Reading a minibinder interface on a DUF7344 protein

The target is a DUF7344 domain-containing protein from Natrialba, or possibly one domain of it: MPGSEASNLSRETIYSLFSDRRRRYLLSRLCETRRLTVSTLAGELAERERADGGPDHLSVRREIEIALVHDHLPRLAHCRVLEYTTHDDEIVVTRTFDGESGLLDDLEVMLGTE

The starting design is a minibinder of 65 residues: PKLKKEDVLEFVEQQFPDFDEETLEKIKKMTKEEFLEFIKELIKKNGFKGQILALMLVVWYLDNN

The predicted pose of the binder on its target:
Amino acid sequence: MPGSEASNLSRETIYSLFSDRRRRYLLSRLCETRRLTVSTLAGELAERERADGGPDHLSVRREIEIALVHDHLPRLAHCRVLEYTTHDDEIVVTRTFDGESGLLDDLEVMLGTE
Amino acid sequence: PKLKKEDVLEFVEQQFPDFDEETLEKIKKMTKEEFLEFIKELIKKNGFKGQILALMLVVWYLDNN
């Protein structure tokens, strides 16, 4: 049986990608630029959460940095939404989701199998 | 858990300023064929950010149809 090479994208996977507010913010920032500094992004997120009534502790920023590097970015790469590298504190997106036809094929299947 | 209207609007606020709640309501009422053509144009015109919005909109559409 041939394996399905391009089928990482499912309804459940998409929900998972967008279920986390920090991850949605990361995606939003990556839509603006392919180069981000982890500490800057974590600071932005910490401030947004503080403005929404969240805690005002320096450890929150550090926790966000850890989550970005060890959870959110690997999750985006695992689902093949993007490919990235890190060098020091910089995130560089090296590739985004492949081609219009691949993405559209997945979405057509998803819409048709409902 | 479902993707909420507010989560979509929060994401598009900066990237797609003309994309508002009224637009989401119109999308909800599209046929599948109409919706597919809409996301094809979205992806064609907007590169990566169009791709990401298309993912959100597909699950939004499926949740509402």
């Amino acid at each position: 049986m041939p394996g399905s090479e391009a089928s990482n994208l499912s309804r459940e996977t998409i929900y998972s990608l967008f279920s986390d507010r920090r991850r949605r913010y990361l995606l939003s920032r990556l839509c603006e630029t392919r180069r981000l500094t982890v500490s800057t992004l974590a600071g932005e997120l910490a401030e947004r959460e503080r403005a929404d009534g969240g805690p005002d502790h320096l450890s929150v920023r550090r926790e966000i940095e850890i989550a970005l590097v060890h959870d959110h970015l690997p999750r985006l790469a695992h689902c093949r939404v993007l490919e990235y590298t890190t060098h020091d504190d910089e995130i560089v997106v090296t590739r985004t989701f492949d081609g219009e036809s691949g993405l559209l094929d997945d979405l057509e299947v998803m819409l048709g199998t409902e | 858990p479902k993707l909420k209207k507010e989560d979509v609007l929060e994401f598009v606020e900066q990237q797609f300023p003309d994309f508002d709640e009224e637009t989401l309501e119109k999308i909800k009422k599209m046929t599948k064929e109409e919706f597919l053509e809409f996301i094809k144009e979205l992806i064609k015109k907007n590169g990566f950010k169009g791709q990401i919005l298309a993912l959100m909109l597909v699950v939004w559409y499926l949740d509402n149809n």

The site is mostly helical, with a nonpolar surface including Ile14, Phe18, Leu27, Leu107 and Leu111, and charged residues such as Arg11, Arg24 and Glu32. The binder meets it with its first, third and fourth helices. Every structure and binding effect here, however plausible, is computed rather than measured. Each trial swaps binder residues in the reference, the best design so far.

The binder's Leu3 lies in a loop against the target's Tyr15. Which way does L3E shift predicted affinity? Downward, so the swap is dropped. Glu3 finds no lasting partner, and a charged side chain is probably a poor substitute for leucine beside an aromatic ring.

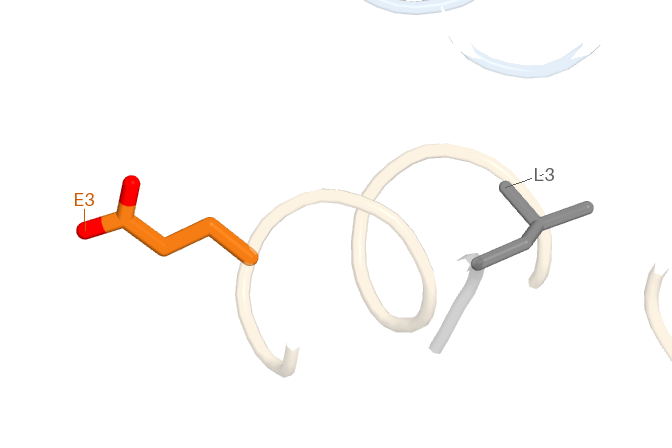
L3E, with the old binder laid onto the new pose, the old side chain gray and the new orange; target residues, blue in close-ups, are too distant to be drawn here. Each close-up shows one of several predicted models, with close polar atoms joined by dashes; a bond that most other predictions lack is treated as absent in the text.

In the fourth helix, Leu62 touches the target's Arg11, Met110, Leu111 and Glu114. Is L62Y predicted to give a stronger binder, a weaker one or no change? Essentially no change, and leucine stays. Tyr62 keeps only Arg11 but adds a hydrogen bond to it, which may offset the lost packing.

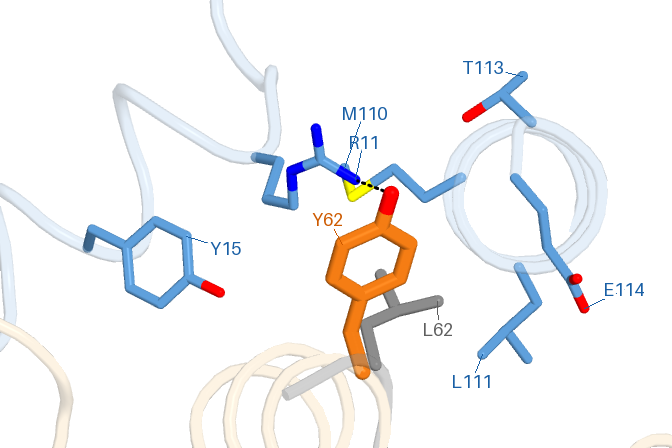
L62Y with the target's Arg11, Met110, Leu111 and Glu114.

Next door, Asp63 forms a salt bridge with the target's Arg11 and both touches and hydrogen-bonds to Tyr15. Does the modelled D63Q variant bind more or less avidly than the reference? More avidly, and it becomes the reference. Gln63 holds no steady target contact, while the binder's Ile52 gains the target's Leu27 and other contacts shift. These changes do not clearly explain the gain.

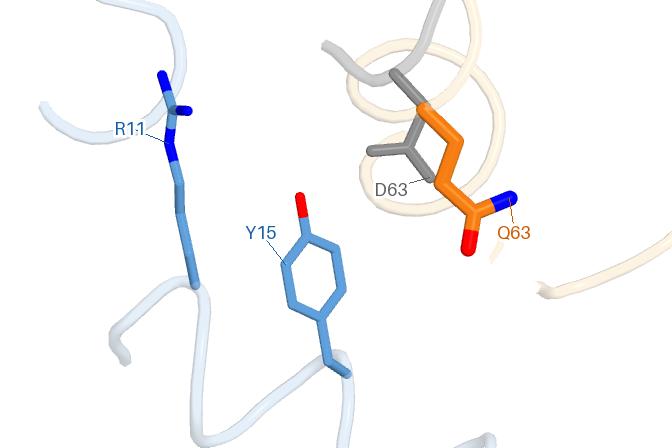
D63Q with the target's Arg11 and Tyr15.

In the first helix, the binder's Gln14 hydrogen-bonds to the target's Glu32. Can Q14R out-bind the reference? In the prediction it can, and the swap is carried forward. Arg14 makes a salt bridge with Glu32, and that attraction apparently outweighs the cost of lying near the target's positive Arg29.

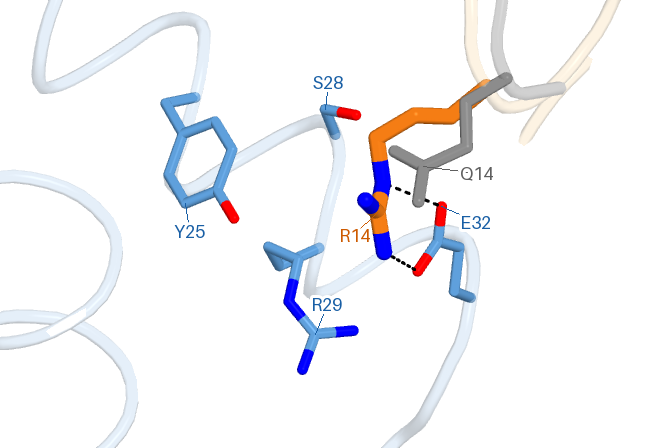
Q14R with the target's Ser28, Arg29 and Glu32.

The binder's Phe11 rests against the target's Arg24, Leu27 and Ser28, and Ile43 in the third helix meets Leu104. How does a variant with both F11V and I43L fare? Far worse in predicted binding, and neither swap is kept. Val11 retains Arg24 and has a backbone hydrogen bond to Ser28, but no longer reaches Leu27. Leu43 touches Gly99 and Leu104. The missing ring is a plausible cause, though this trial cannot divide the blame.

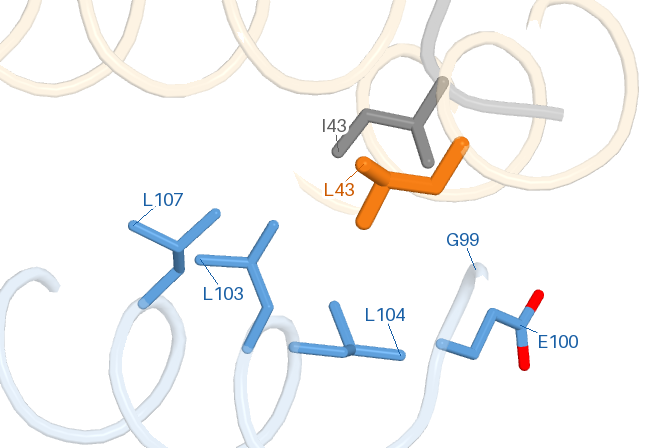
I43L with the target's Gly99, Leu103 and Leu104.

Leu55, in the fourth helix, leans on the target's Phe18. Does L55M improve predicted binding? No, it is a regression, and leucine remains. Met55 reaches Leu9, Ile14 and Leu103 as well as Phe18, yet the binder's Phe11 loses Leu27 and its Ile52 loses Cys31. The longer, more flexible chain may unsettle the surrounding fit.

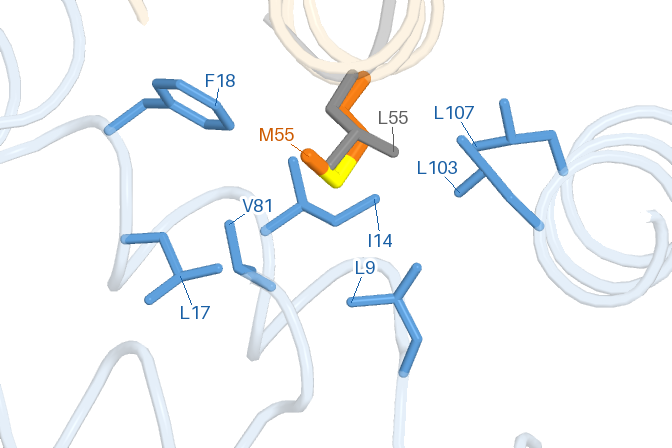
L55M with the target's Leu9, Ile14, Phe18 and Leu103.

The binder's Pro1 has no steady partner, while Gln15 in the first helix touches the target's Cys31 and Glu32. In which direction do P1N and Q15N together move affinity? Upward, by prediction, and both enter the reference. Asn1 also lacks a partner. Asn15 keeps Cys31 and hydrogen-bonds to the backbone of Ser28, and the binder's Arg14 now lies against Arg29. The shorter amide may suit that backbone, but neither swap is tested alone.

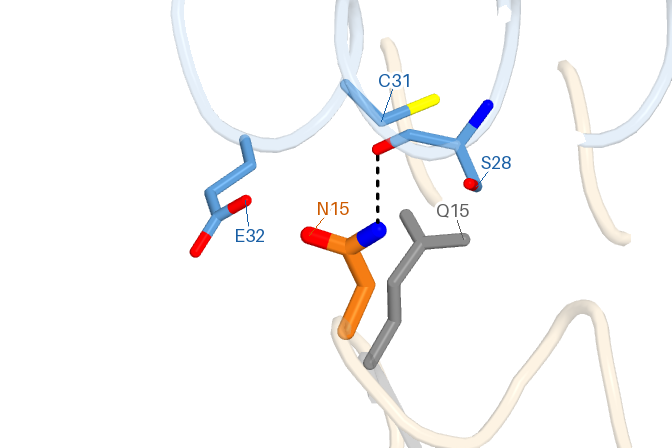
Q15N with the target's Ser28, Cys31 and Glu32.

Glu33, in the binder's third helix, makes no lasting contact with the target. Would you sort E33R as stronger, weaker or unchanged? Predicted binding is about unchanged, so the swap is left out. Arg33 is equally unengaged, which probably explains why reversing the charge matters so little.

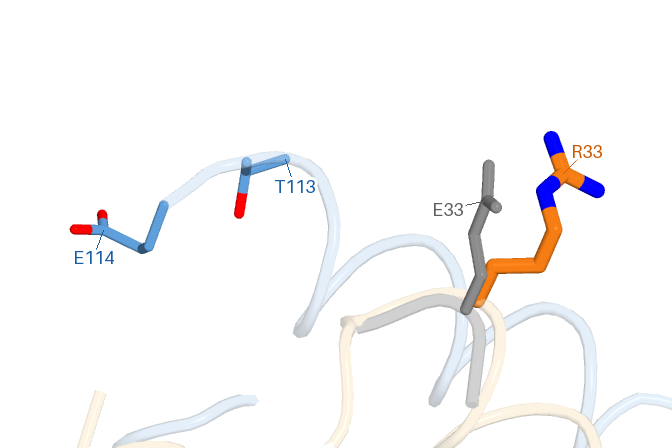
E33R with the target's Thr113 and Glu114.

A turn along that helix, Leu36 touches the target's Glu108. Is the L36I variant expected to bind more or less avidly? About equally, and the reference stands. Ile36 adds Leu111 to the Glu108 contact, but this extra nonpolar surface seems to contribute little.

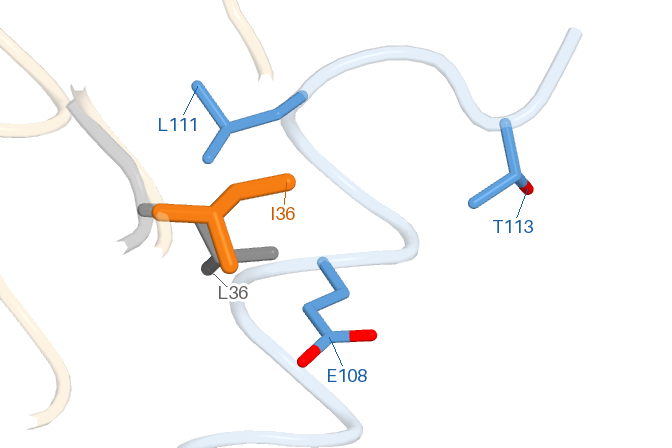
L36I with the target's Glu108 and Leu111.

The reference therefore still has Leu36 against the target's Glu108. Can L36M out-bind it? No, the prediction is a tie, and leucine stays. Met36 extends to Leu104 and Leu107, while the binder's Ile43 loses Leu104. Packing may simply be redistributed along the helix.

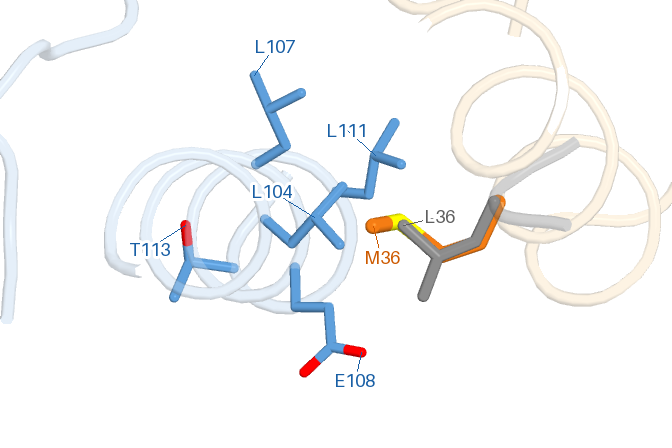
L36M with the target's Leu104, Leu107 and Glu108.

Back in the first helix, Phe11 covers the target's Arg24, Leu27 and Ser28. How does F11D fare against the reference? It is predicted to fare worse and is discarded. Asp11 gains a salt bridge with Arg24 and a backbone hydrogen bond to Ser28 but, like valine earlier, misses Leu27. The charge pair apparently cannot replace a large nonpolar ring.

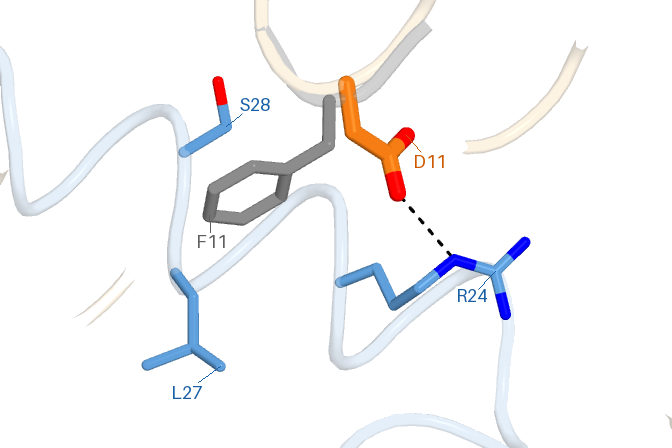
F11D with the target's Arg24, Leu27 and Ser28.

The binder's Asn15 hydrogen-bonds to the target's Ser28 backbone and touches Cys31. Is N15Y an improvement? No, predicted binding declines, and asparagine is retained. Tyr15 spreads over Ser28, Cys31 and Glu32 without making the hydrogen bond, suggesting that a well-placed amide is worth more here than bulk.

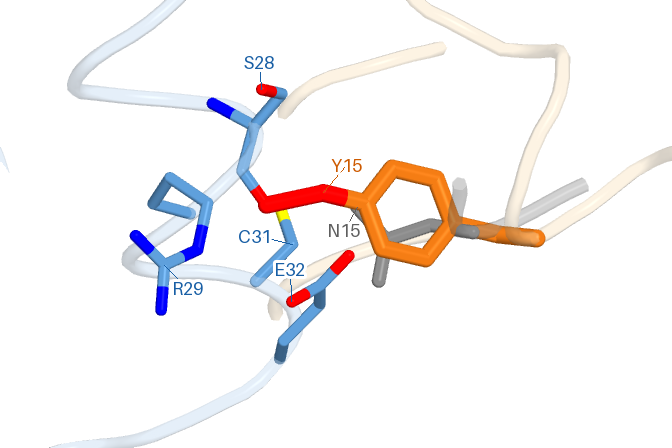
N15Y with the target's Ser28, Cys31 and Glu32.

In the third helix, Ile39 sits against the target's Leu107. Which way does I39L shift predicted affinity? Neither way to speak of, so isoleucine stays. Leu39 meets the same partner, and the two similarly sized nonpolar chains appear interchangeable despite small shifts elsewhere.

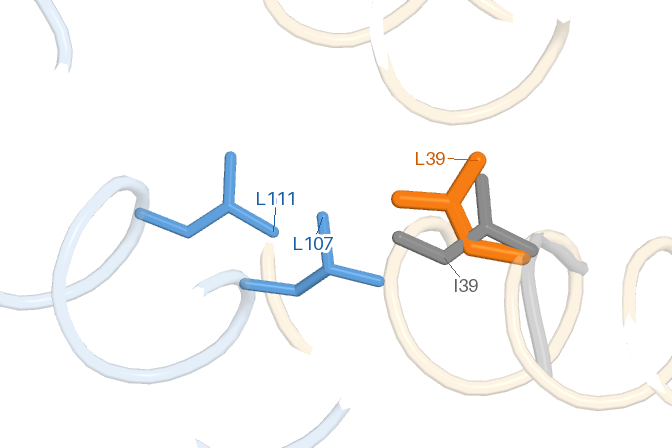
I39L with the target's Leu107 and Leu111.

Val59, in the fourth helix, contacts the target's Ile14 and Tyr15. Does V59Y make a stronger binder, a weaker one or much the same? Much the same in the model, and it is not adopted. Tyr59 keeps both partners and adds none, so there seems to be room for a ring but little reward for one.

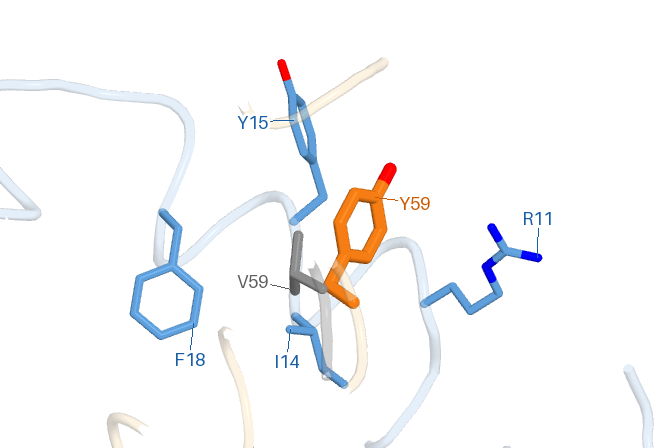
V59Y with the target's Ile14 and Tyr15.

At position 36, the binder's leucine still meets the target's Glu108. Does L36F bind more or less avidly? The computed result is about level, leaving the reference as it is. Phe36 spans Leu104, Leu107, Glu108 and Leu111, while the binder's Ile43 loses Leu104. As with isoleucine and methionine, wider contact brings no evident benefit, so this position looks tolerant of varied nonpolar shapes.

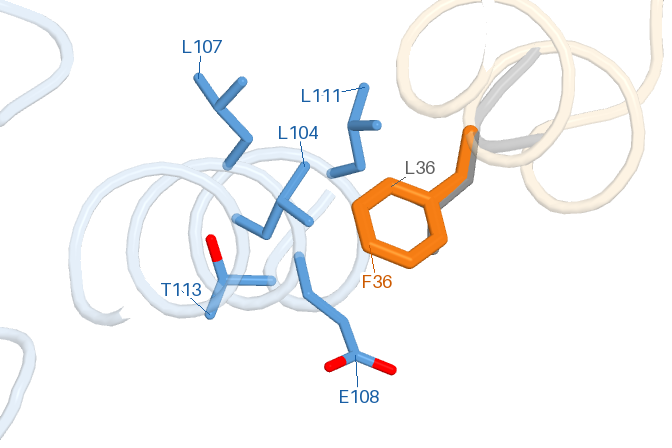
L36F with the target's Leu104, Leu107, Glu108 and Leu111.

Phe48, in the fourth helix, nestles against the target's Cys31, Val81 and Thr96. Can F48L out-bind the reference? No, it is predicted to fall short, and phenylalanine stays. Leu48 keeps Thr96 and meets Arg34 but leaves Cys31 and Val81. The smaller side chain probably fills this nonpolar spot less well.

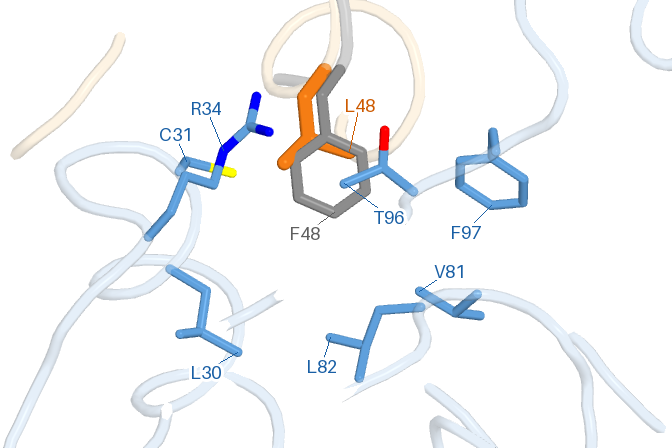
F48L with the target's Cys31, Arg34, Val81 and Thr96.

Farther along that helix, Tyr61 touches the target's Leu111. How does Y61M fare? About equally in predicted binding, and tyrosine is kept. Met61 has no steady target contact, so the ring's contribution may be small, or balanced by shifts elsewhere.

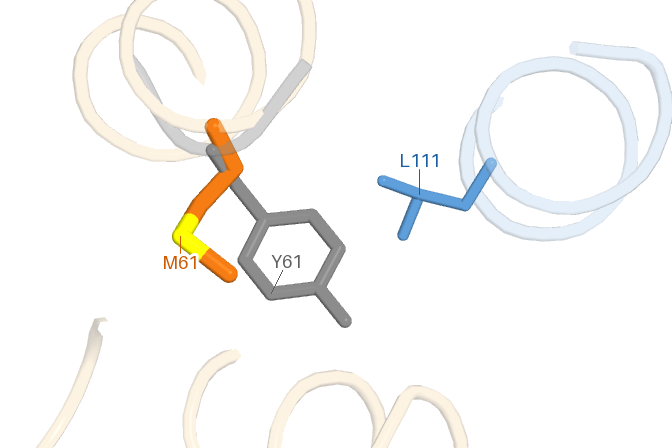
Y61M with the target's Leu111.

The best design overall carries P1N, Q14R, Q15N and D63Q. It is predicted to bind far better than the start, with a confidently modelled interface, and its sequence is: NKLKKEDVLEFVERNFPDFDEETLEKIKKMTKEEFLEFIKELIKKNGFKGQILALMLVVWYLQNN

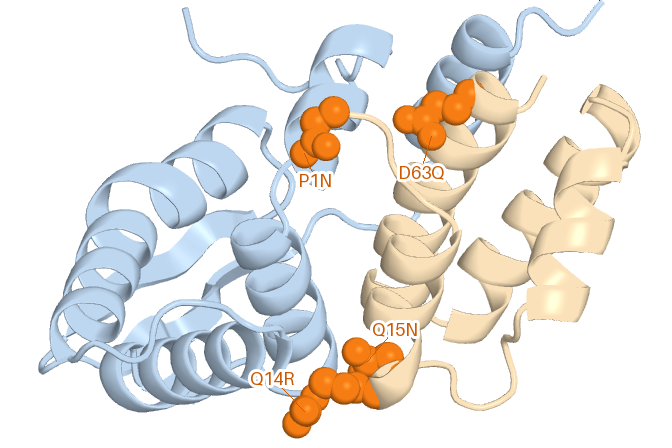
The whole final complex, with the target pale blue, the binder pale orange and the side chains that differ from the start as orange spheres.

What does this target want from a binder? The predictions favor a nonpolar core with an aromatic ring at binder position 11, reaching the target's Leu27, another at 48, against Cys31 and Val81, and leucine over methionine at 55, beside Phe18. The binder's Ile52, Met56 and Val58 extend this core, though none is tested by a swap.

Around the core, the predictions favor arginine at binder position 14 to pair with the target's Glu32, and a small amide at 15 for the Ser28 backbone, although asparagine's gain comes together with P1N. Neutral glutamine is preferred to aspartate at 63, for reasons that remain unclear. Binder positions 33, 36, 39, 59, 61 and 62 accept the alternatives tried with little predicted effect.

The predictions argue against shrinking the rings at 11 and 48, putting an acid at 3 or 11, and placing tyrosine at 15. They also caution against judging a swap by its added contacts, since neither a new salt bridge nor broader packing reliably raises predicted affinity.